The target is a LytTR family transcriptional regulator from Eubacteriales.

Target sequence: MKVNIELSNEYIEPEILIRTDKVTDEVKRLVALLDSASKPIIVKKDDGKIIIKPDEIYLLRVEAEGLAIYLESDRYLSKDSLKSFEERLSKNFIRISKQVIINAEKLKRVEAGFSGNLTVFLGNSLKDYVTRNYITDLKNYLGI

Starting nanobody, numbered sequentially along the chain: EVQLVESGGGLVQAGGSLRLSCVASGIDVSSSRLAWYRQPPGNERDWVATILGELKLYADSVKGRFTVSRDNAKNTLYLQMNSLEPEDTATYYCWDIDNKIWGQGTLVTVSS

Predicted complex (target, then binder):
């Protein structure tokens, strides 16, 4: 595979061109990697937009006003669906209910609840409940 | 190749203490998701403790008595077992969650 870099002041944003005779599985994997790596998470704050990094996220929750994205101290709203984020985020993001995805790297404590449910506590003092249909993925992640 | 080797088991009287070791090769203990399990005689393996990052989790039956830790320089996972009870008698296994590799186990026998 040849890689060529062309420098010019007319390319304010970088462009990537893949020249191939066939769209092979290798080409599809490269495109997927580039899409994932180049797609920042953009959320609204007041009159502007801000970029957040996935590793800053503690919890995503569907709430009355939309999809809430919780960082250590901040909360933002997104128009994207929880499913869209589930497909974009890395494997350490675990869906724990119909409404909630957590960043398992931010777990501080997990407690067993009555009737076998789990409660998760994050490093930013957020907590949430793991519902019956979603408990298996979290248990597998924790080796329980 | 990932390998986990447990040691430190033995015979101990109730109320006593033991520290189990799990020496790892082929992985970096500092960045791995690791667990301790135990298999009592005639029973299935039961989860004991998990360590991942700074998170440490314990089964209710051992909470307050057992402590999981690691020494990154020695690439070793530890299980400190205090206030041992006869019910703690089991073969103890180290488990690598991601690679799904068990160690060979180390037997702990707690006599009354």
């Amino acid at each position: 595979m040849k890689v060529n870099i062309e420098l010019s002041n007319e390319y304010i944003e970088p462009e990537i061109l893949i020249r191939t005779d066939k769209v092979t599985d290798e080409v599809k994997r490269l495109v997927a990697l580039l899409d994932s790596a180049s797609k920042p998470i953009i959320v609204k704050k007041d009159d502007g937009k801000i970029i957040i990094k996935p590793d800053e996220i503690y919890l995503l929750r569907v709430e009355a006003e939309g999809l809430a994205i919780y960082l250590e101290s901040d909360r933002y709203l997104s128009k994207d669906s929880l499913k869209s984020f589930e497909e974009r985020l890395s494997k350490n993001f675990i869906r724990i209910s119909k409404q909630v995805i957590i960043n398992a790297e931010k777990l501080k404590r997990v407690e067993a609840g009555f009737s076998g449910n789990l409660t998760v506590f994050l490093g930013n003092s957020l907590k949430d409940y793991v519902t019956r249909n979603y408990i298996t993925d979290l248990k597998n992640y924790l080796g329980i | 190749e990932v390998q986990l080797v447990e040691s430190g088991g033995g015979l101990v009287q109730a109320g006593g203490s033991l520290r189990l070791s799990c020496v790892a090769s082929g992985i970096d203990v500092s960045s791995s998701r690791l667990a301790w399990y135990r298999q009592p005689p005639g029973n299935e393996r039961d989860w004991v403790a998990t360590i991942l990052g700074e998170l440490k989790l314990y089964a209710d039956s051992v909470k307050g008595r057992f402590t999981v830790s690691r020494d990154n320089a020695k690439n070793t996972l530890y299980l400190q077992m205090n206030s041992l009870e006869p019910e703690d008698t089991a073969t103890y296994y180290c488990w690598d969650i991601d690679n799904k590799i068990w160690g060979q186990g180390t037997l702990v026998t707690v006599s009354s």

Every structure and every statement about binding here came from computation, not from experiment.

The first design carried L52S/L55F/L57Q, and modeling suggested much looser binding than for the parent sequence (the best design so far, here the starting nanobody). These three CDR2 leucines had covered a largely nonpolar patch: L52 lay against the target's Y141 and L142, L55 against L107 and K108, and L57 against V110 and L142. The variant could not be placed reliably. Trading two leucines for polar residues plausibly weakened that cover, although no mutation could be blamed individually.

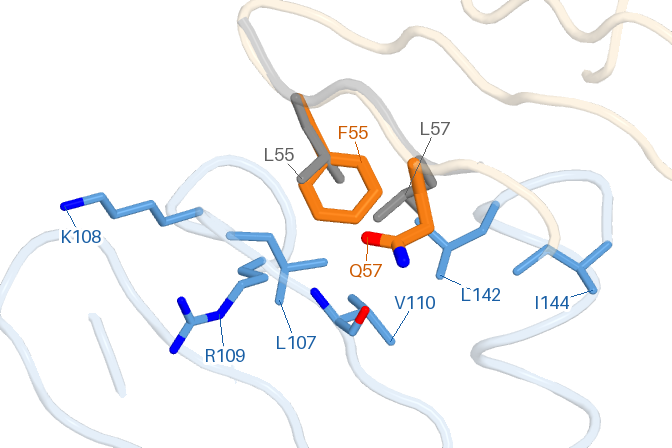
L55F and L57Q on the parent's pose near target L107, V110 and L142, with old side chains gray, new ones orange and target residues blue. Only one of the repeated predictions is pictured each time, with dashes for its possible hydrogen bonds; the text follows the consensus of the predictions, so the two can differ.

The A35Y/T50W/L52E variant was predicted to bind far less tightly than the parent sequence. The binder's A35 had just grazed target G143, and its T50 had hydrogen-bonded to the backbone of target L142. No dependable complex emerged. Two large rings may have crowded this close approach to the target's main chain, while glutamate brought charge to a site that had held leucine.

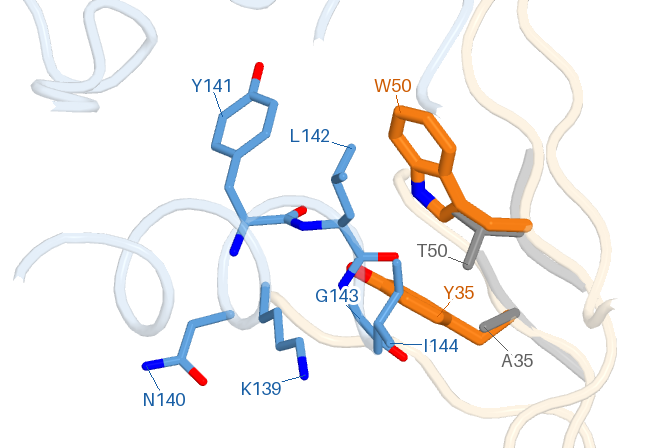
T50W and A35Y laid onto the parent's pose, beside target Y141, L142 and G143.

A35M/L52P/L57I was also much weaker than the parent sequence in prediction, and its position on the target was uncertain. All three replacements were nonpolar, so hydrophobicity alone was evidently not enough. Methionine needed more room near target G143, proline constrained the CDR2 backbone, and isoleucine reshaped the side chain that had met target V110 and L142.

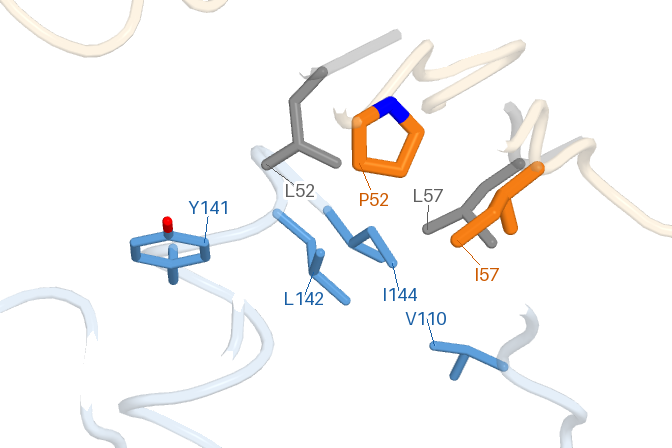
L57I and L52P laid onto the parent's pose, near target V110, Y141 and L142.

With T50I/L52I/L55I, predicted engagement with the target faded sharply, leaving no trustworthy arrangement to inspect. Isoleucine at binder position 50 had no hydroxyl to offer the backbone of target L142. The other two mutations kept the size of leucine but moved its branch point, in side chains that had faced target Y141, L142, L107 and K108. Their separate effects could not be read from this design.

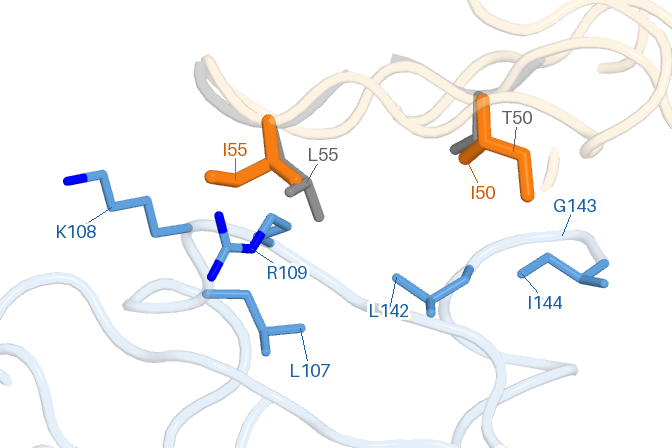
L55I and T50I laid onto the parent's pose, near target L107, K108 and L142.

The single mutation I97K performed far worse than the parent sequence in the calculations. I97, in CDR3, had rested against target G143, and with lysine the model found no convincing fit. Glycine exposes the main chain to close contact, and a compact nonpolar neighbor probably suited that surface better than a long side chain whose charge needs water or a partner.

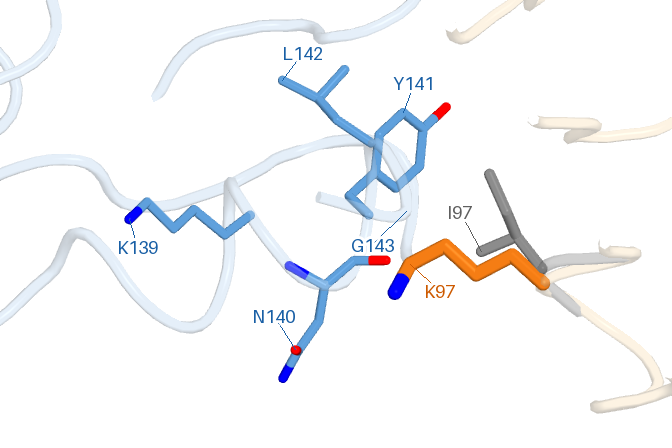
I97K laid onto the parent's pose, near target Y141, L142 and G143.

R33W/A35I/L57I made the binder far inferior to the parent sequence in predicted binding. R33, in CDR1, had both lain against target Y141 and hydrogen-bonded to its backbone, a combination that tryptophan would struggle to copy. The isoleucines added bulk near target G143 and altered the shape facing V110 and L142. With no reliable complex, these possible costs could not be separated.

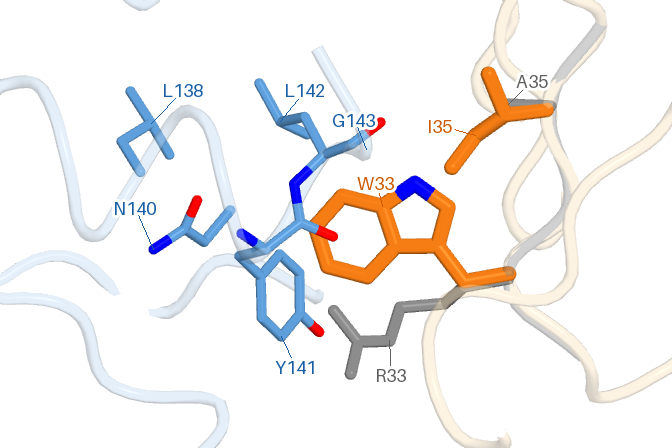
R33W and A35I laid onto the parent's pose, near target Y141, L142 and G143.

The modeled complex suggested that L52Y left binding about unchanged. Where leucine had touched target Y141 and L142, tyrosine lay against E105 and Y141 and hydrogen-bonded to Y141. The binder's I97 also gained contact with target L142. The site thus accepted a ring with a polar tip, but the new interactions seemed only to balance what leucine had supplied, and the parent sequence was kept.

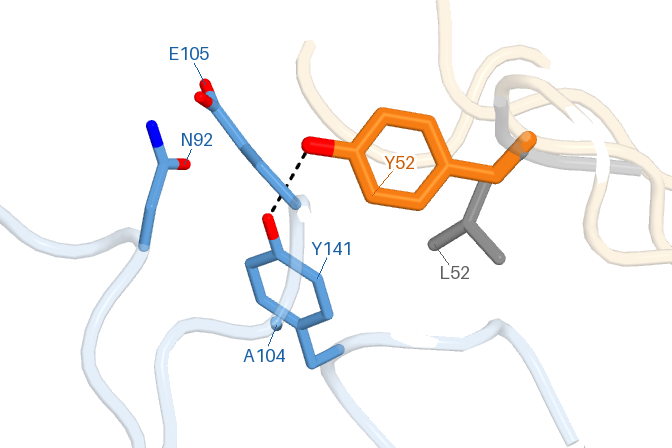
L52Y with the old binder laid onto the new pose, beside target A104, E105 and Y141.

The L52H variant was predicted to bind about as tightly as the parent sequence. Histidine exchanged leucine's nonpolar contacts for hydrogen bonds to target E105 and Y141, while the binder's R33 gained a hydrogen bond to Y141 and its I97 reached L142. Position 52 appeared to straddle polar and nonpolar surface, with either kind of contact serviceable. The mutation was not retained.

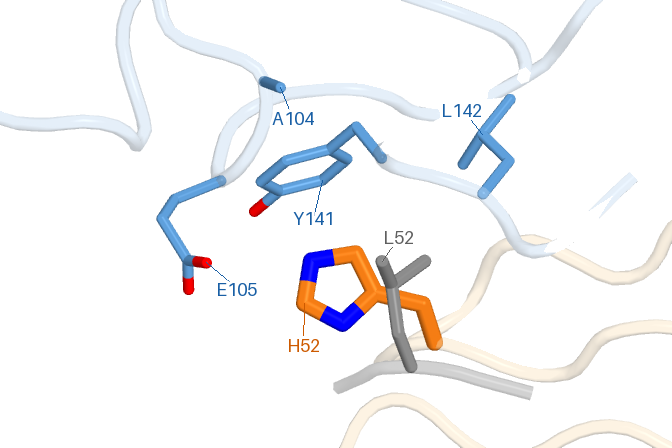
L52H beside target E105, Y141 and L142.

L52I alone came out stronger than the parent sequence in prediction and was carried forward. Isoleucine touched the same target residues as leucine, Y141 and L142, so the contacts did not explain the gain; a better fit of its branched shape was one possibility. The result also suggested that the earlier T50I/L52I/L55I design had suffered from its other mutations, or from the combination.

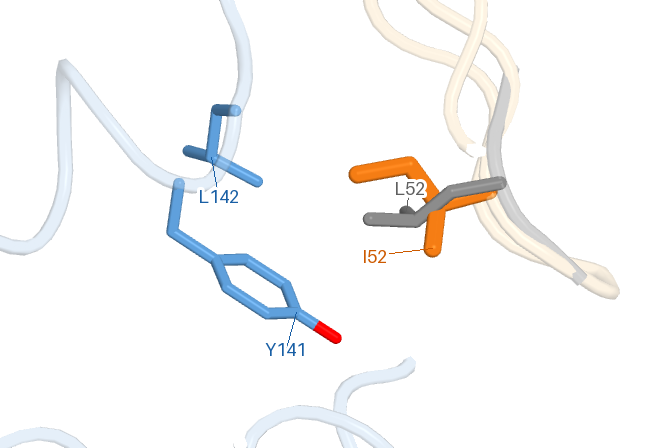
L52I beside target Y141 and L142.

Predicted engagement fell steeply with A35W/L57W/I97L, and the binder had no well-defined placement. Tryptophans replaced the small A35 near target G143 and the leucine against V110 and L142, perhaps overfilling both sites. I97L changed the shape of another neighbor of G143, with an unknown share in the loss.

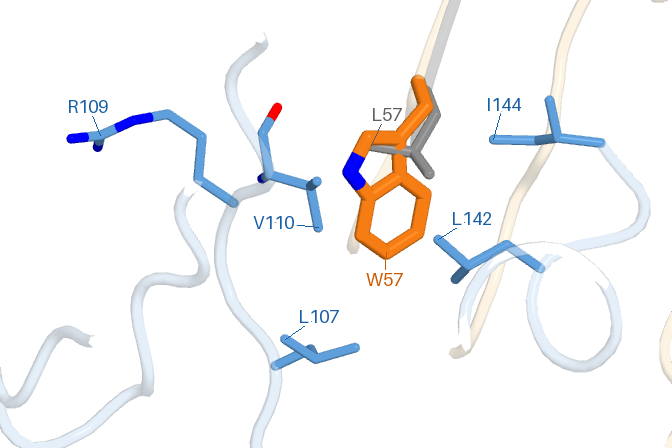
L57W laid onto the parent's pose, near target V110, L142 and I144.

D28T/I52Y/G53V performed better than the parent sequence in the model, and all three mutations were kept. Y52 gave up isoleucine's contact with target L142, but spread over A104, E105 and Y141 and hydrogen-bonded to Y141. V53 brushed target E105, where glycine had made no lasting contact, and position 28 stayed clear of the target. Meanwhile the binder's L55 and I97 picked up L142, and L57 let go of it. Tyrosine alone had earlier only matched leucine, so the gain may have depended on its companions, though none was tested separately.

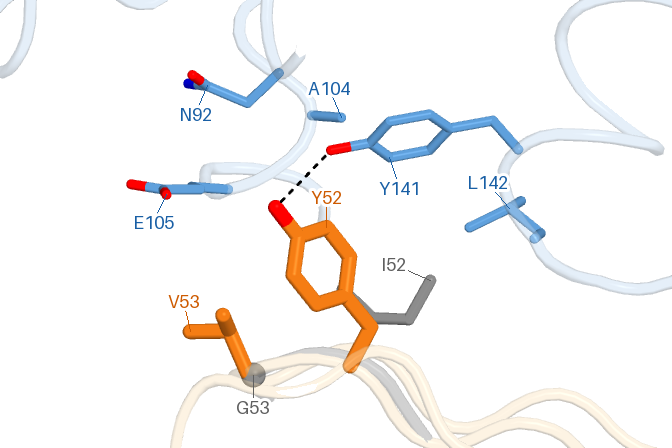
I52Y and G53V with the old binder laid onto the new pose, near target A104, E105 and Y141.

A35S/Y52D/L55F left the binder far inferior to the new parent sequence in predicted binding, and moved it to a different pose. D52 now lay against target K127, and F55 against Y70, N124, S125 and L126, while S35 made no steady contact. In the original pose, aspartate would have removed the ring spanning target A104, E105 and Y141 and put a negative charge near E105. Phenylalanine might also have fitted poorly where L55 had nestled among target L107, R109, V110 and L142.

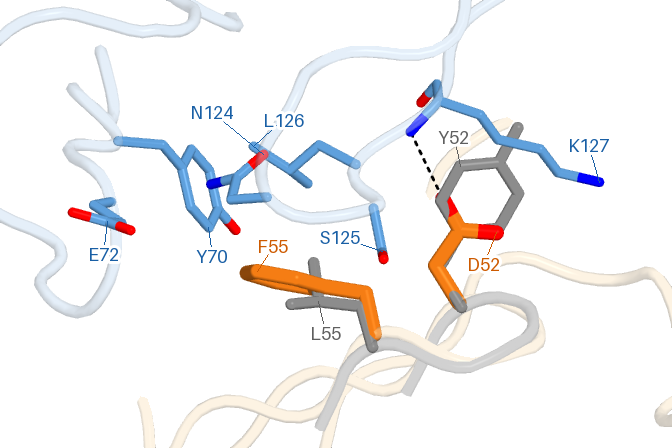
L55F and Y52D with the old binder laid onto the new pose, near target Y70, L126 and K127.

Modeling suggested that T50I/V53L/L55F loosened binding greatly, and it yielded no credible complex. The binder again lost the threonine that touched target L142 and hydrogen-bonded to its backbone, while larger side chains replaced V53 at the edge of target E105 and L55 beside L107. Both T50I and L55F had appeared in earlier designs that scored poorly, but always with other mutations.

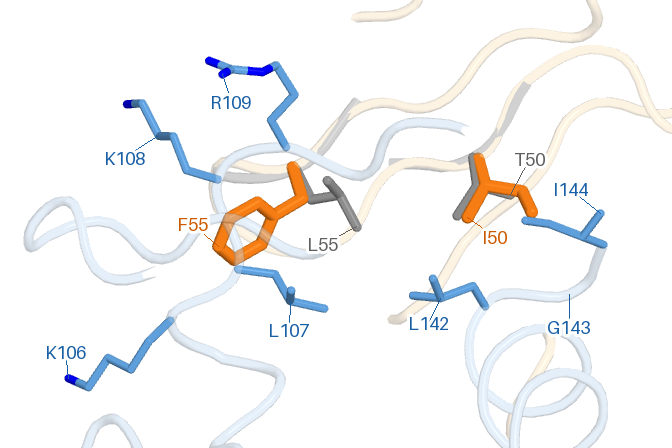
L55F and T50I laid onto the parent's pose, near target L107, R109 and L142.

The L55D variant was predicted to bind far less tightly than the parent sequence. Leucine had sat among target L107, R109, V110 and L142; aspartate ended up, in a different pose, against target P40 and I51, with a salt bridge to target K53. That charge pair did not make up for the lost site. Despite the nearby target R109, position 55 appeared to need nonpolar contact more than a complementary charge.

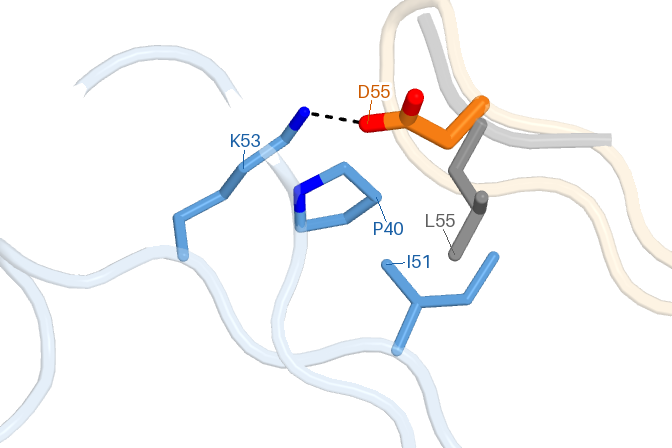
L55D with the old binder laid onto the new pose, beside target P40, I51 and K53.

T28S was equivalent to the parent sequence in predicted binding and was not kept. Neither threonine nor serine at this CDR1 position made a lasting contact, so losing a methyl group presumably mattered little. A salt bridge appeared elsewhere, between binder D98 and target K91, without a clear benefit.

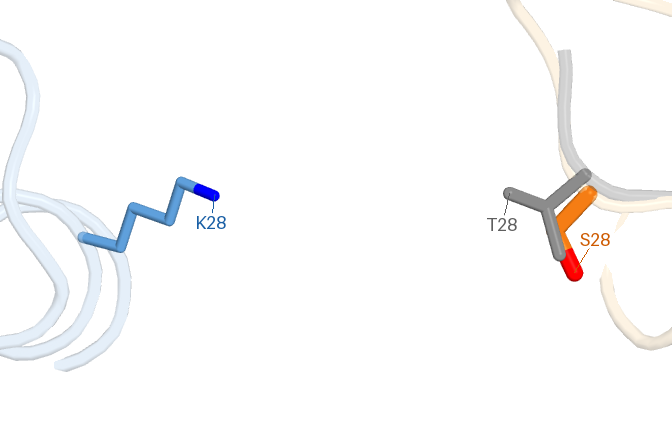
T28S on the binder, shown with target K28.

With S32A/D98T/K100N, predicted engagement intensified, and this variant became the parent sequence. None of these positions, one in CDR1 and two in CDR3, held a steady contact with the target before or after. The one contact gained was between binder W95 and target G143. Removing two charges and a hydroxyl may have let the loops settle differently, but that indirect explanation was uncertain, and no single mutation could be credited.

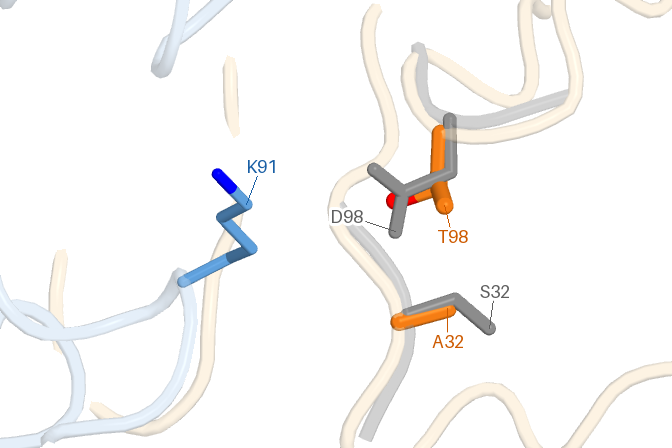
D98T and S32A on the binder, shown with target K91.

R33Y performed far worse than the parent sequence in prediction, with no reliable placement on the target. This mutation isolated the arginine that lay along target Y141 and hydrogen-bonded to its backbone. Tyrosine can also cover a ring and donate a hydrogen bond, but it probably lacked the reach and flexibility to do both here.

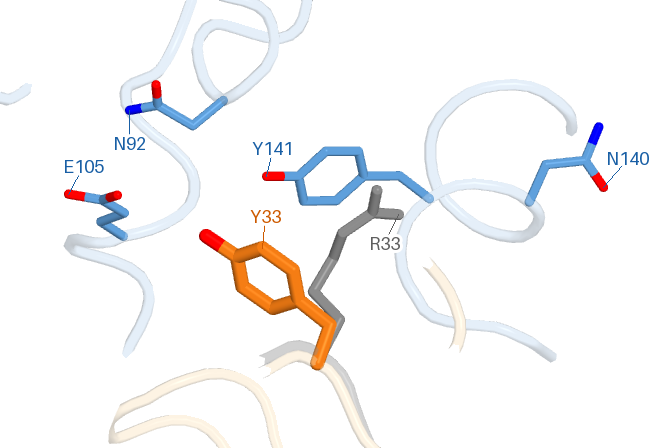
R33Y laid onto the parent's pose, near target N140 and Y141.

R33V/E54M/W95N made the binder far inferior to the parent sequence in the calculations, again without a dependable complex. Valine could not supply R33's hydrogen bond to the backbone of target Y141, and asparagine removed the broad W95 ring from target G143. E54 had only skimmed target L107 and K108. Loss of the arginine was a plausible cause, given R33Y, though the other mutations may have contributed.

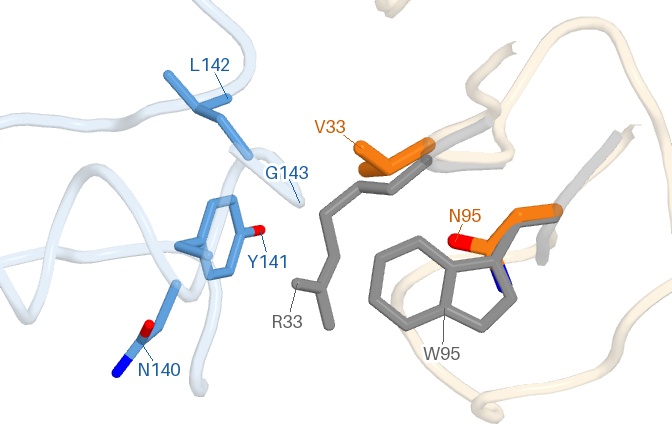
R33V and W95N laid onto the parent's pose, near target Y141, L142 and G143.

The best design carried D28T/S32A/L52Y/G53V/D98T/K100N relative to the starting nanobody. It was predicted to bind far better than the start, with a confidently modeled interface.

Final sequence: EVQLVESGGGLVQAGGSLRLSCVASGITVSSARLAWYRQPPGNERDWVATIYVELKLYADSVKGRFTVSRDNAKNTLYLQMNSLEPEDTATYYCWDITNNIWGQGTLVTVSS

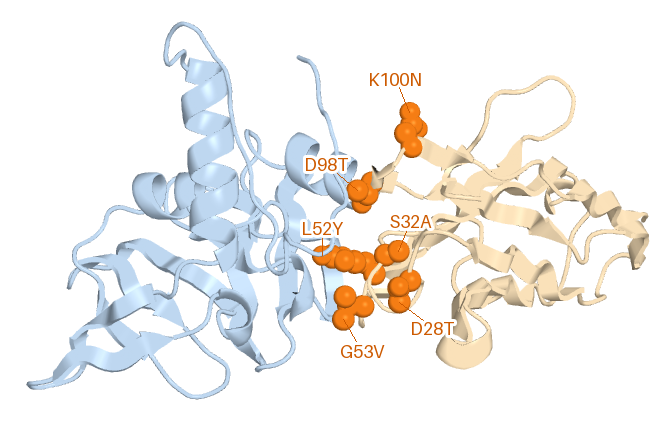
The whole final complex, with the target pale blue, the binder pale orange and side chains that differ from the start as orange spheres.

Overall, the predictions favored a binder that gripped the end of the target chain, Y141 through I144, by both backbone and side chains. The binder's R33, T50 and framework Y37 hydrogen-bonded to the backbone of target Y141, L142 and G143, respectively. Around them, binder W47 covered I144, W95 covered G143, and I97 met L142 and G143. Arginine at 33 and a nonpolar residue at 97 had support from single mutations; Y37 and W47 were never varied.

In CDR2, the predictions favored leucine at 55 against target L107, R109, V110 and L142, and leucine at 57 against V110. Position 52 was more permissive: isoleucine improved on leucine, histidine and tyrosine matched it, and tyrosine did best in a design that also had T28 and V53, where it spanned target A104, E105 and Y141.

The changes to avoid, by the same predictions, were charge at binder positions 55 or 97 and replacement of R33. Bulk at 35, loss of T50, substitution of L57 and an acid at 52 were also suspect, though each was seen only alongside other mutations. Every predicted gain left the backbone hydrogen bonds intact and came from adjusting the residues around them.